The target was a HAD family hydrolase from Gammaproteobacteria: MERDLVTEKTYLFDWGDTLMRDFSDQAGKMCDWQKLEAMPNAQKALASLSQASQIYVATGAQQSTPKEIERAFERVGLAKYISGYYCPANLALQKGDAGFLPAILSKINQPAENCCMVGDNWERDIVPALEIGMQTIWYQSESPSLMHETVRCIKNLKDLIE

The starting design was a minibinder of 82 residues: VIFPPSTSAVDRILLIFIKKFLYSAKDMKKKKRKKAEKKLKKLKKKVQSISKLSSQKDRRKAYKKIFKQLQKIQKKIQKSKQ

The predicted pose of the binder on its target:
């Protein structure tokens, strides 16, 4: 049995409500919030995945630069596991654009089939990734009956730990 | 390069969800089951017609609407099992 790059993944994570809580009562850039909070078990999951995989953040955050995003992840102890941050500011694209995910894959030099999108939003995270042939993990899907062999669903980031 | 079938990966996944929801609805009371089955069959036809939409933006809007309706039906199926 052959171990090859097909079994190793590059991970793209959404930011808000995937790696860090997106508090609905806060305004402005997340990096400026008084309180930042990582999602449950985010540190353990990223520490485990980063041993064999590259991890990137792919966010639609309109007002944040990559450095500002990195600072938010530093405040919660996650930045050391993340290889890069992609957002409208450094892609010149919006997350809804057809070219958004392909531009990230081009910059990291990875084919879609080697990449996995992890996100909480069907329309913004899962559908676009599926459309270009990425693997997907749907975090905190609201319905257990949508969890089946066709689309992997997880309720806690610790489920990413092998 | 082989031309893919008209059914996209998202379309296939949605059709699989609808099939599984039809199976899960069998445990509902007859009146609620028939209502859920009618809605699911209507959603199946909507998925099968998505390939006729010319823009990706319109297809994504349709996917979002279909998914929201599936979530509502799923909640009713789950509630009927309690």
């Amino acid at each position: 049995m052959e171990r090859d790059l097909v079994t190793e993944k590059t991970y793209l994570f959404d930011w808000g409500d995937t790696l860090m809580r997106d508090f609905s009562d806060q305004a402005g850039k997340m990096c400026d919030w008084q309180k930042l909070e990582a999602m449950p078990n985010a540190q353990k999951a990223l520490a485990s995945l980063s041993q064999a995989s590259q991890i990137y953040v792919a966010t639609g955050a309109q007002q944040s630069t990559p450095k500002e995003i990195e600072r938010a992840f530093e405040r919660v102890g996650l930045a050391k596991y993340i290889s890069g941050y992609y957002c409208p500011a450094n892609l010149a694209l919006q997350k809804g654009d057809a070219g958004f995910l392909p531009a990230i894959l081009s910059k990291i030099n990875q084919p879609a089939e080697n990449c996995c999108m992890v996100g909480d939003n069907w329309e913004r995270d899962i559908v676009p990734a599926l459309e270009i042939g990425m693997q997907t993990i749907w975090y905190q899907s609201e319905s257990p009956s949508l969890m089946h062999e066709t689309v992997r669903c997880i309720k806690n980031l610790k489920d990413l730990i092998e | 390069v082989i031309f893919p079938p008209s059914t996209s990966a998202v379309d296939r996944i949605l059709l699989i969800f609808i099939k599984k929801f039809l199976y899960s609805a069998k445990d509902m009371k007859k009146k609620k089951r028939k209502k859920a089955e009618k809605k699911l069959k209507k959603l199946k036809k909507k998925v099968q017609s998505i390939s006729k939409l010319s823009s990706q933006k319109d297809r994504r809007k349709a996917y979002k609407k279909i998914f929201k309706q599936l979530q509502k039906i799923q909640k009713k199926i789950q509630k009927s099992k309690q």

Let's look at the site. The target's helices offered the hydrophobic W122, V127, P128 and L130 alongside the acidic E123 and E131. Its strands contributed W138 and V151, and its loops added G96, A98 and much of the stretch from E142 to T150.

Every structure and binding effect here was computed, and none was measured. Each variant was compared with the best design so far, which I'll call the reference. The swaps were all in the binder, and their contact partners were all in the target.

A note first on K75R: predicted binding stayed put. The starting design could not be placed on the target with confidence, and the new arginine in helix 3 found no lasting partner. The swap was dropped.

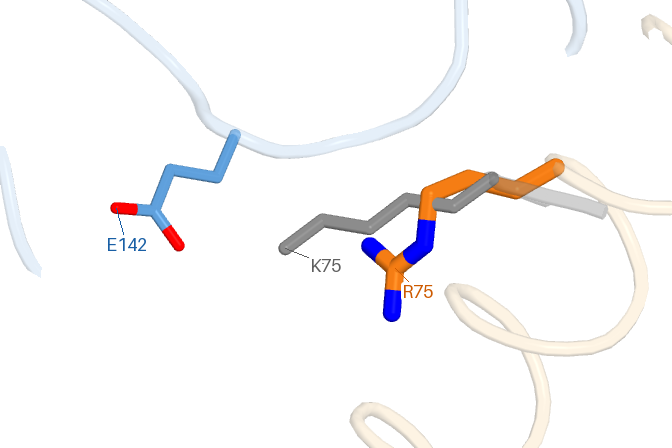
K75R is shown with target E142, with the old side chain in gray, the new one in orange and the target in blue. Only one of the repeated predictions is pictured each time, with dashes for its possible hydrogen bonds; only those that persist from model to model count as bonds in the text.

For the I13V, F21M and Q71M variant, the computed strength of binding grew. A defined pose emerged: in helix 1, V13 sat against W122 and V151 and M21 against L146, while M71 in helix 3 met P144. Matching nonpolar surfaces plausibly helped, though no single swap could take the credit. All three went into the new reference.

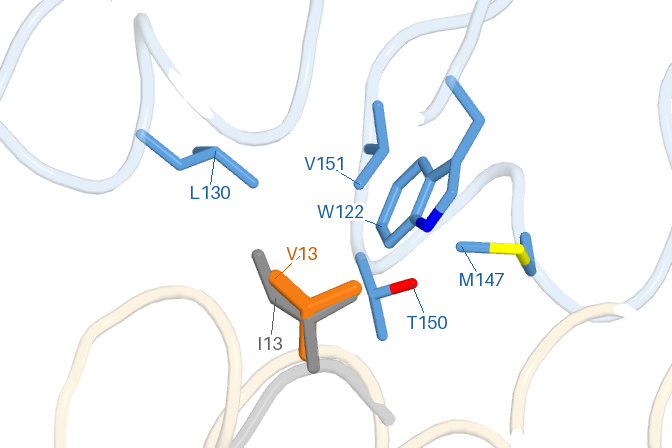
I13V is shown among target W122, L130, M147, T150 and V151.

With K64Q, the modeled affinity stayed about where it was. The lysine in helix 3 had rested against E123, and glutamine did the same while adding a hydrogen bond. Such a bond competes with water, which may be why it bought nothing. K64 remained.

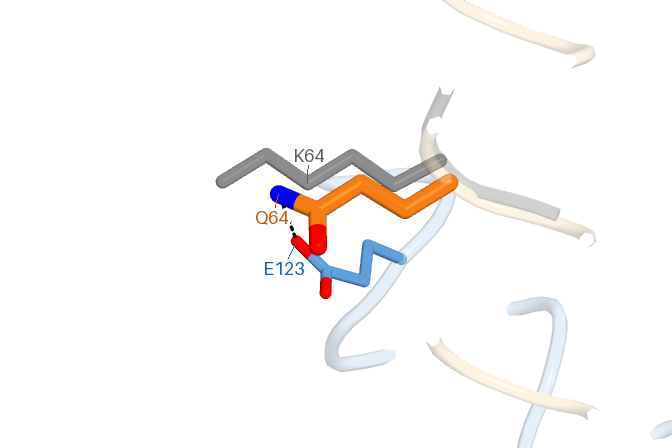
K64Q is shown beside target E123.

What was modeled next was A9F, and it appeared to impair binding. The alanine in helix 1 had touched L130, but with phenylalanine there was no longer a reliable pose. Perhaps the ring needed more room than that spot allowed. A9 stayed.

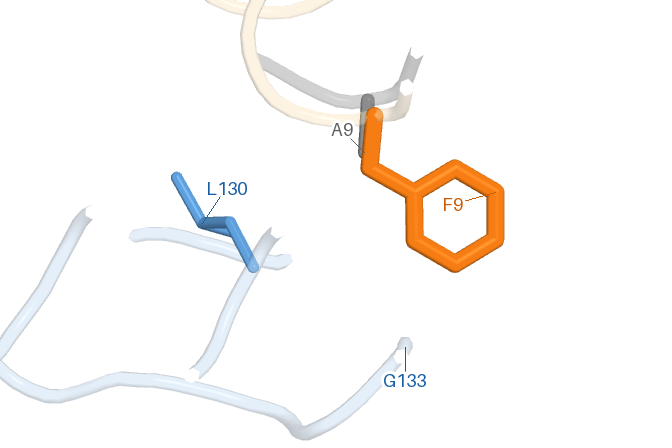
A9F is shown with target L130 and G133.

I'll flag Q74D, predicted to be far tighter than the reference. The glutamine in helix 3 had leaned on L146, whereas aspartate only grazed P144 and L146. Elsewhere, the binder's K20 gained contact with E149. A shorter side chain may have let the target's loop fit more comfortably, but the contacts did not really explain so large a gain. D74 was carried forward.

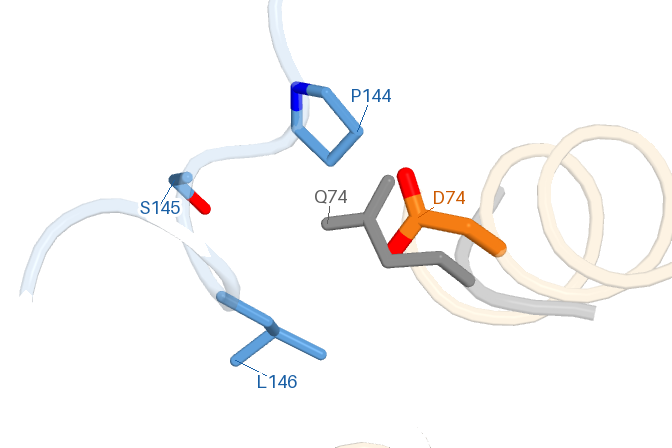
Q74D is shown alongside target P144, S145 and L146.

A note on Q56L: predicted binding went down. Both side chains reached A98 from helix 3, but only glutamine made a hydrogen bond to E131. Taking a polar partner away from that carboxylate was the likely cost, and Q56 was kept.

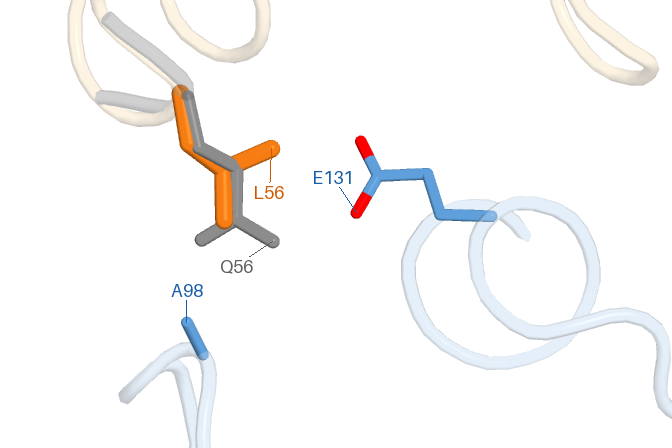
Q56L is shown with target A98 and E131.

For the A9P, K20V and Q78E variant, the expected strength of binding shrank. P9 still touched L130, although proline can strain a helix. Farther along helix 1, V20 lost the lysine's packing against L146 and E149 and its salt bridge to E149. In helix 3, E78 gave up a faint contact with L146. The blame could not be assigned from this variant, and none of the swaps was kept.

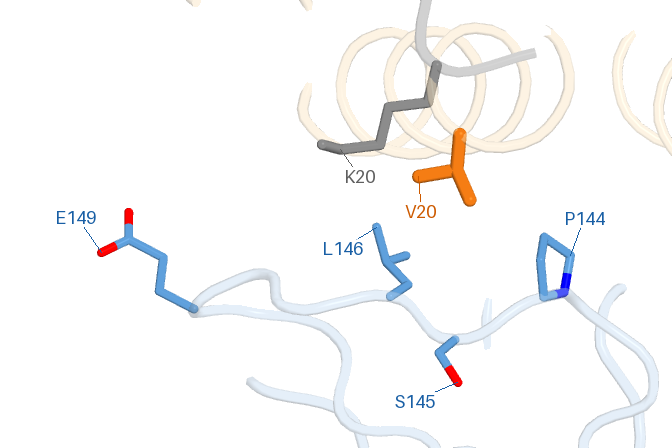
K20V is shown with target P144, S145, L146 and E149.

With V13I, I16V and Q56R, the predicted affinity fell steeply. I13 kept V151 but traded W122 for L130, and V16 touched T150 just as isoleucine had. R56 held on to A98, formed a salt bridge with E131 and hydrogen-bonded to the backbone of G96. Meanwhile, the binder's R60 lost its own contacts with G96 and E131, and A9 came off L130. The two arginines may have competed for partners, or the larger I13 may have shifted helix 1. The reference stood.

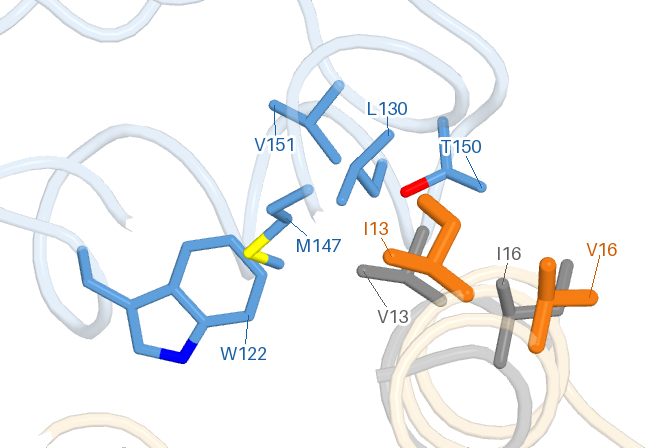
V13I and I16V are shown among target W122, L130, M147, T150 and V151.

What was modeled in the next case was A9P alone, and it appeared to weaken binding. Proline kept alanine's contact with L130, while the binder's L14 gained W122 and R60 stopped packing against E131. Proline lacks an amide hydrogen and restricts the backbone, so it may have distorted helix 1. It could also have contributed to the loss seen when it came with K20V and Q78E. Alanine stayed again.

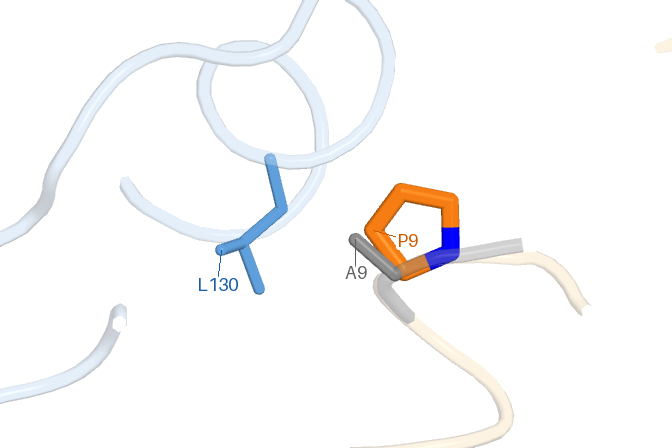
A9P is shown beside target L130.

Let me flag M71F, modeled as far looser than the reference. The methionine had rested on P144, but the ring lay against the acidic E142. The binder's K20 lost L146 and R60 lost its packing on E131, while new contacts formed from L14 to W122 and from D74 to S145 and L146. A rigid ring presumably fitted this loop less well than a flexible chain. M71 was retained.

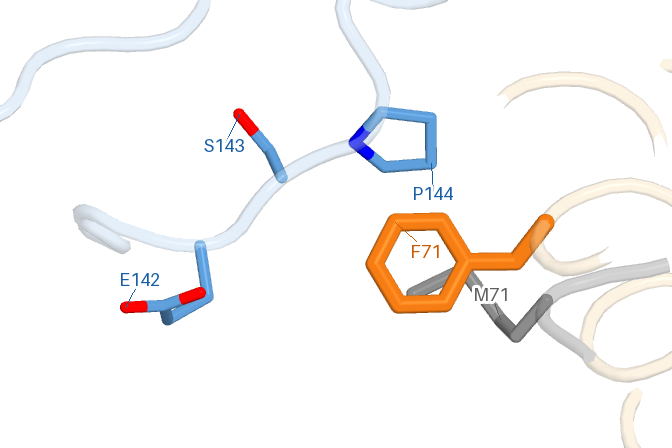
M71F is shown with target E142, S143 and P144.

A note on F67M: computed binding went up. From helix 3, phenylalanine had touched W122, W138 and M147, and methionine kept just the tryptophans. Around it, the binder's V10 and L14 closed onto W122, and the backbone of Y63 hydrogen-bonded to that same residue. Contacts from A9 to L130, V13 to W122 and K20 to E149 were lost. My reading is that the more pliable side chain let both helices settle around W122. This variant became the reference.

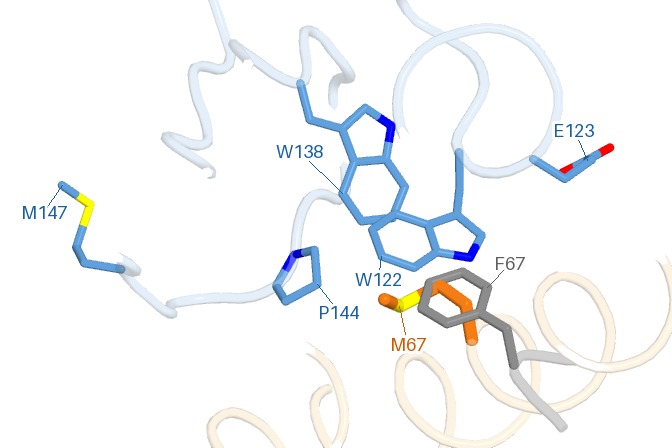
F67M is shown among target W122, E123, W138, P144 and M147.

For the K20L variant, the predicted strength of binding persisted. Lysine had lain against L146, whereas leucine touched E149, and the binder's A9 and D74 picked up L130 and P144, respectively. K20 had no salt bridge in this reference, which may explain why its charge was dispensable. The swap was not adopted.

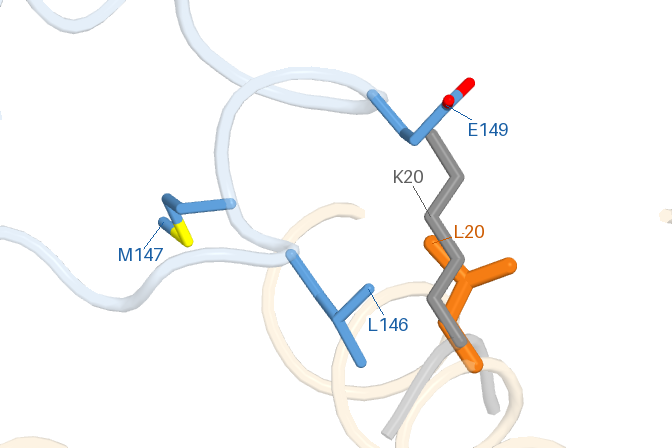
K20L is shown with target L146, M147 and E149.

With L14Q, the modeled affinity fell. Glutamine still reached W122 from helix 1, but the binder's V10 lost its hold on that ring. A polar amide was probably a poorer neighbor for the tryptophan than leucine, even with the contact preserved. L14 remained.

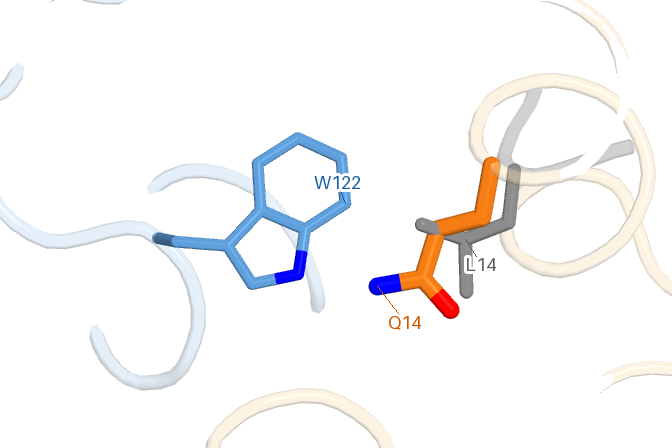
L14Q is shown beside target W122.

What was modeled here was L14I with K64Q and M71I, and the combination appeared to impair binding severely. I14 stayed on W122, and Q64 stayed on E123 but without the salt bridge. I71 kept only E142, where methionine had also reached W138 and P144. The binder's V10 and Y63 lost W122 as F17 gained it, and D74 moved its hydrogen bond from the backbone of S145 to S143. K64Q had been neutral earlier, but in a reference without that salt bridge, so it remained a suspect along with the two beta-branched isoleucines. All three were discarded.

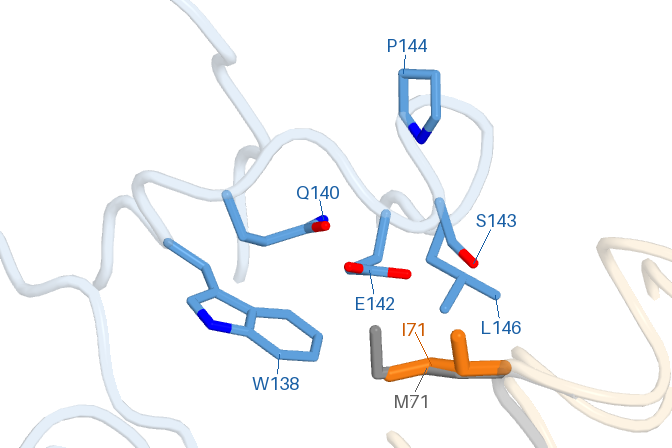
M71I is shown among target W138, Q140, E142, S143, P144 and L146.

I'll flag I16R, S24A and Q78E, which together were predicted to be about indistinguishable from the reference. Position 16 moved from H148 to T150. In helix 1, A24 brushed L146 where serine had had no regular partner, and E78 added a hydrogen bond to the existing contact with S145. The binder's K20 and D74 also gained E149 and P144, respectively. The added contacts brought no evident benefit, and the reference was unchanged.

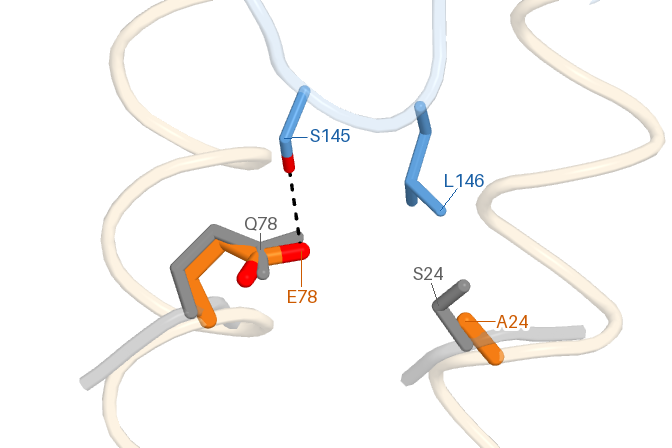
Q78E and S24A are shown with target S145 and L146.

So the best design overall carried I13V, F21M, F67M, Q71M and Q74D. It had a confidently modeled interface and was predicted to bind far better than the start. Its sequence was: VIFPPSTSAVDRVLLIFIKKMLYSAKDMKKKKRKKAEKKLKKLKKKVQSISKLSSQKDRRKAYKKIMKQLMKIDKKIQKSKQ

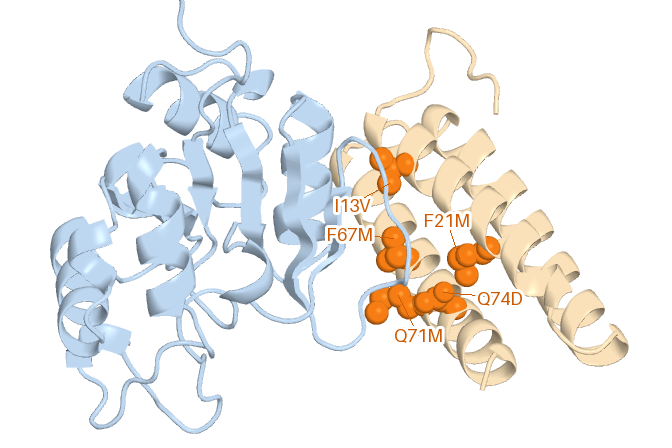
The whole final complex is shown with the target in pale blue, the binder in pale orange and the side chains that differ from the start as orange spheres.

What, then, did this target want from a binder? The predictions favored a nonpolar surround for its W122, built from the binder's V10, L14 and M67, with a backbone hydrogen bond from Y63. They favored flexible methionines at binder positions 67 and 71, which met the target's W138 and, for M71, P144. In the best design, V13 covered the target's L130 and V151, while F17, K20 and M21 gathered on its L146.

Around that core, the preferred model paired the binder's R60, K64 and K75 with the target's acidic E131, E123 and E142, respectively, although no variant isolated the worth of those salt bridges. The predictions also favored glutamine over leucine at 56 and the short aspartate at 74, whereas positions 16, 20, 24 and 78 tolerated some change. What they counseled against was phenylalanine at 67 or 71, a bulky ring or proline at 9, and a polar amide at 14, beside the target's W122.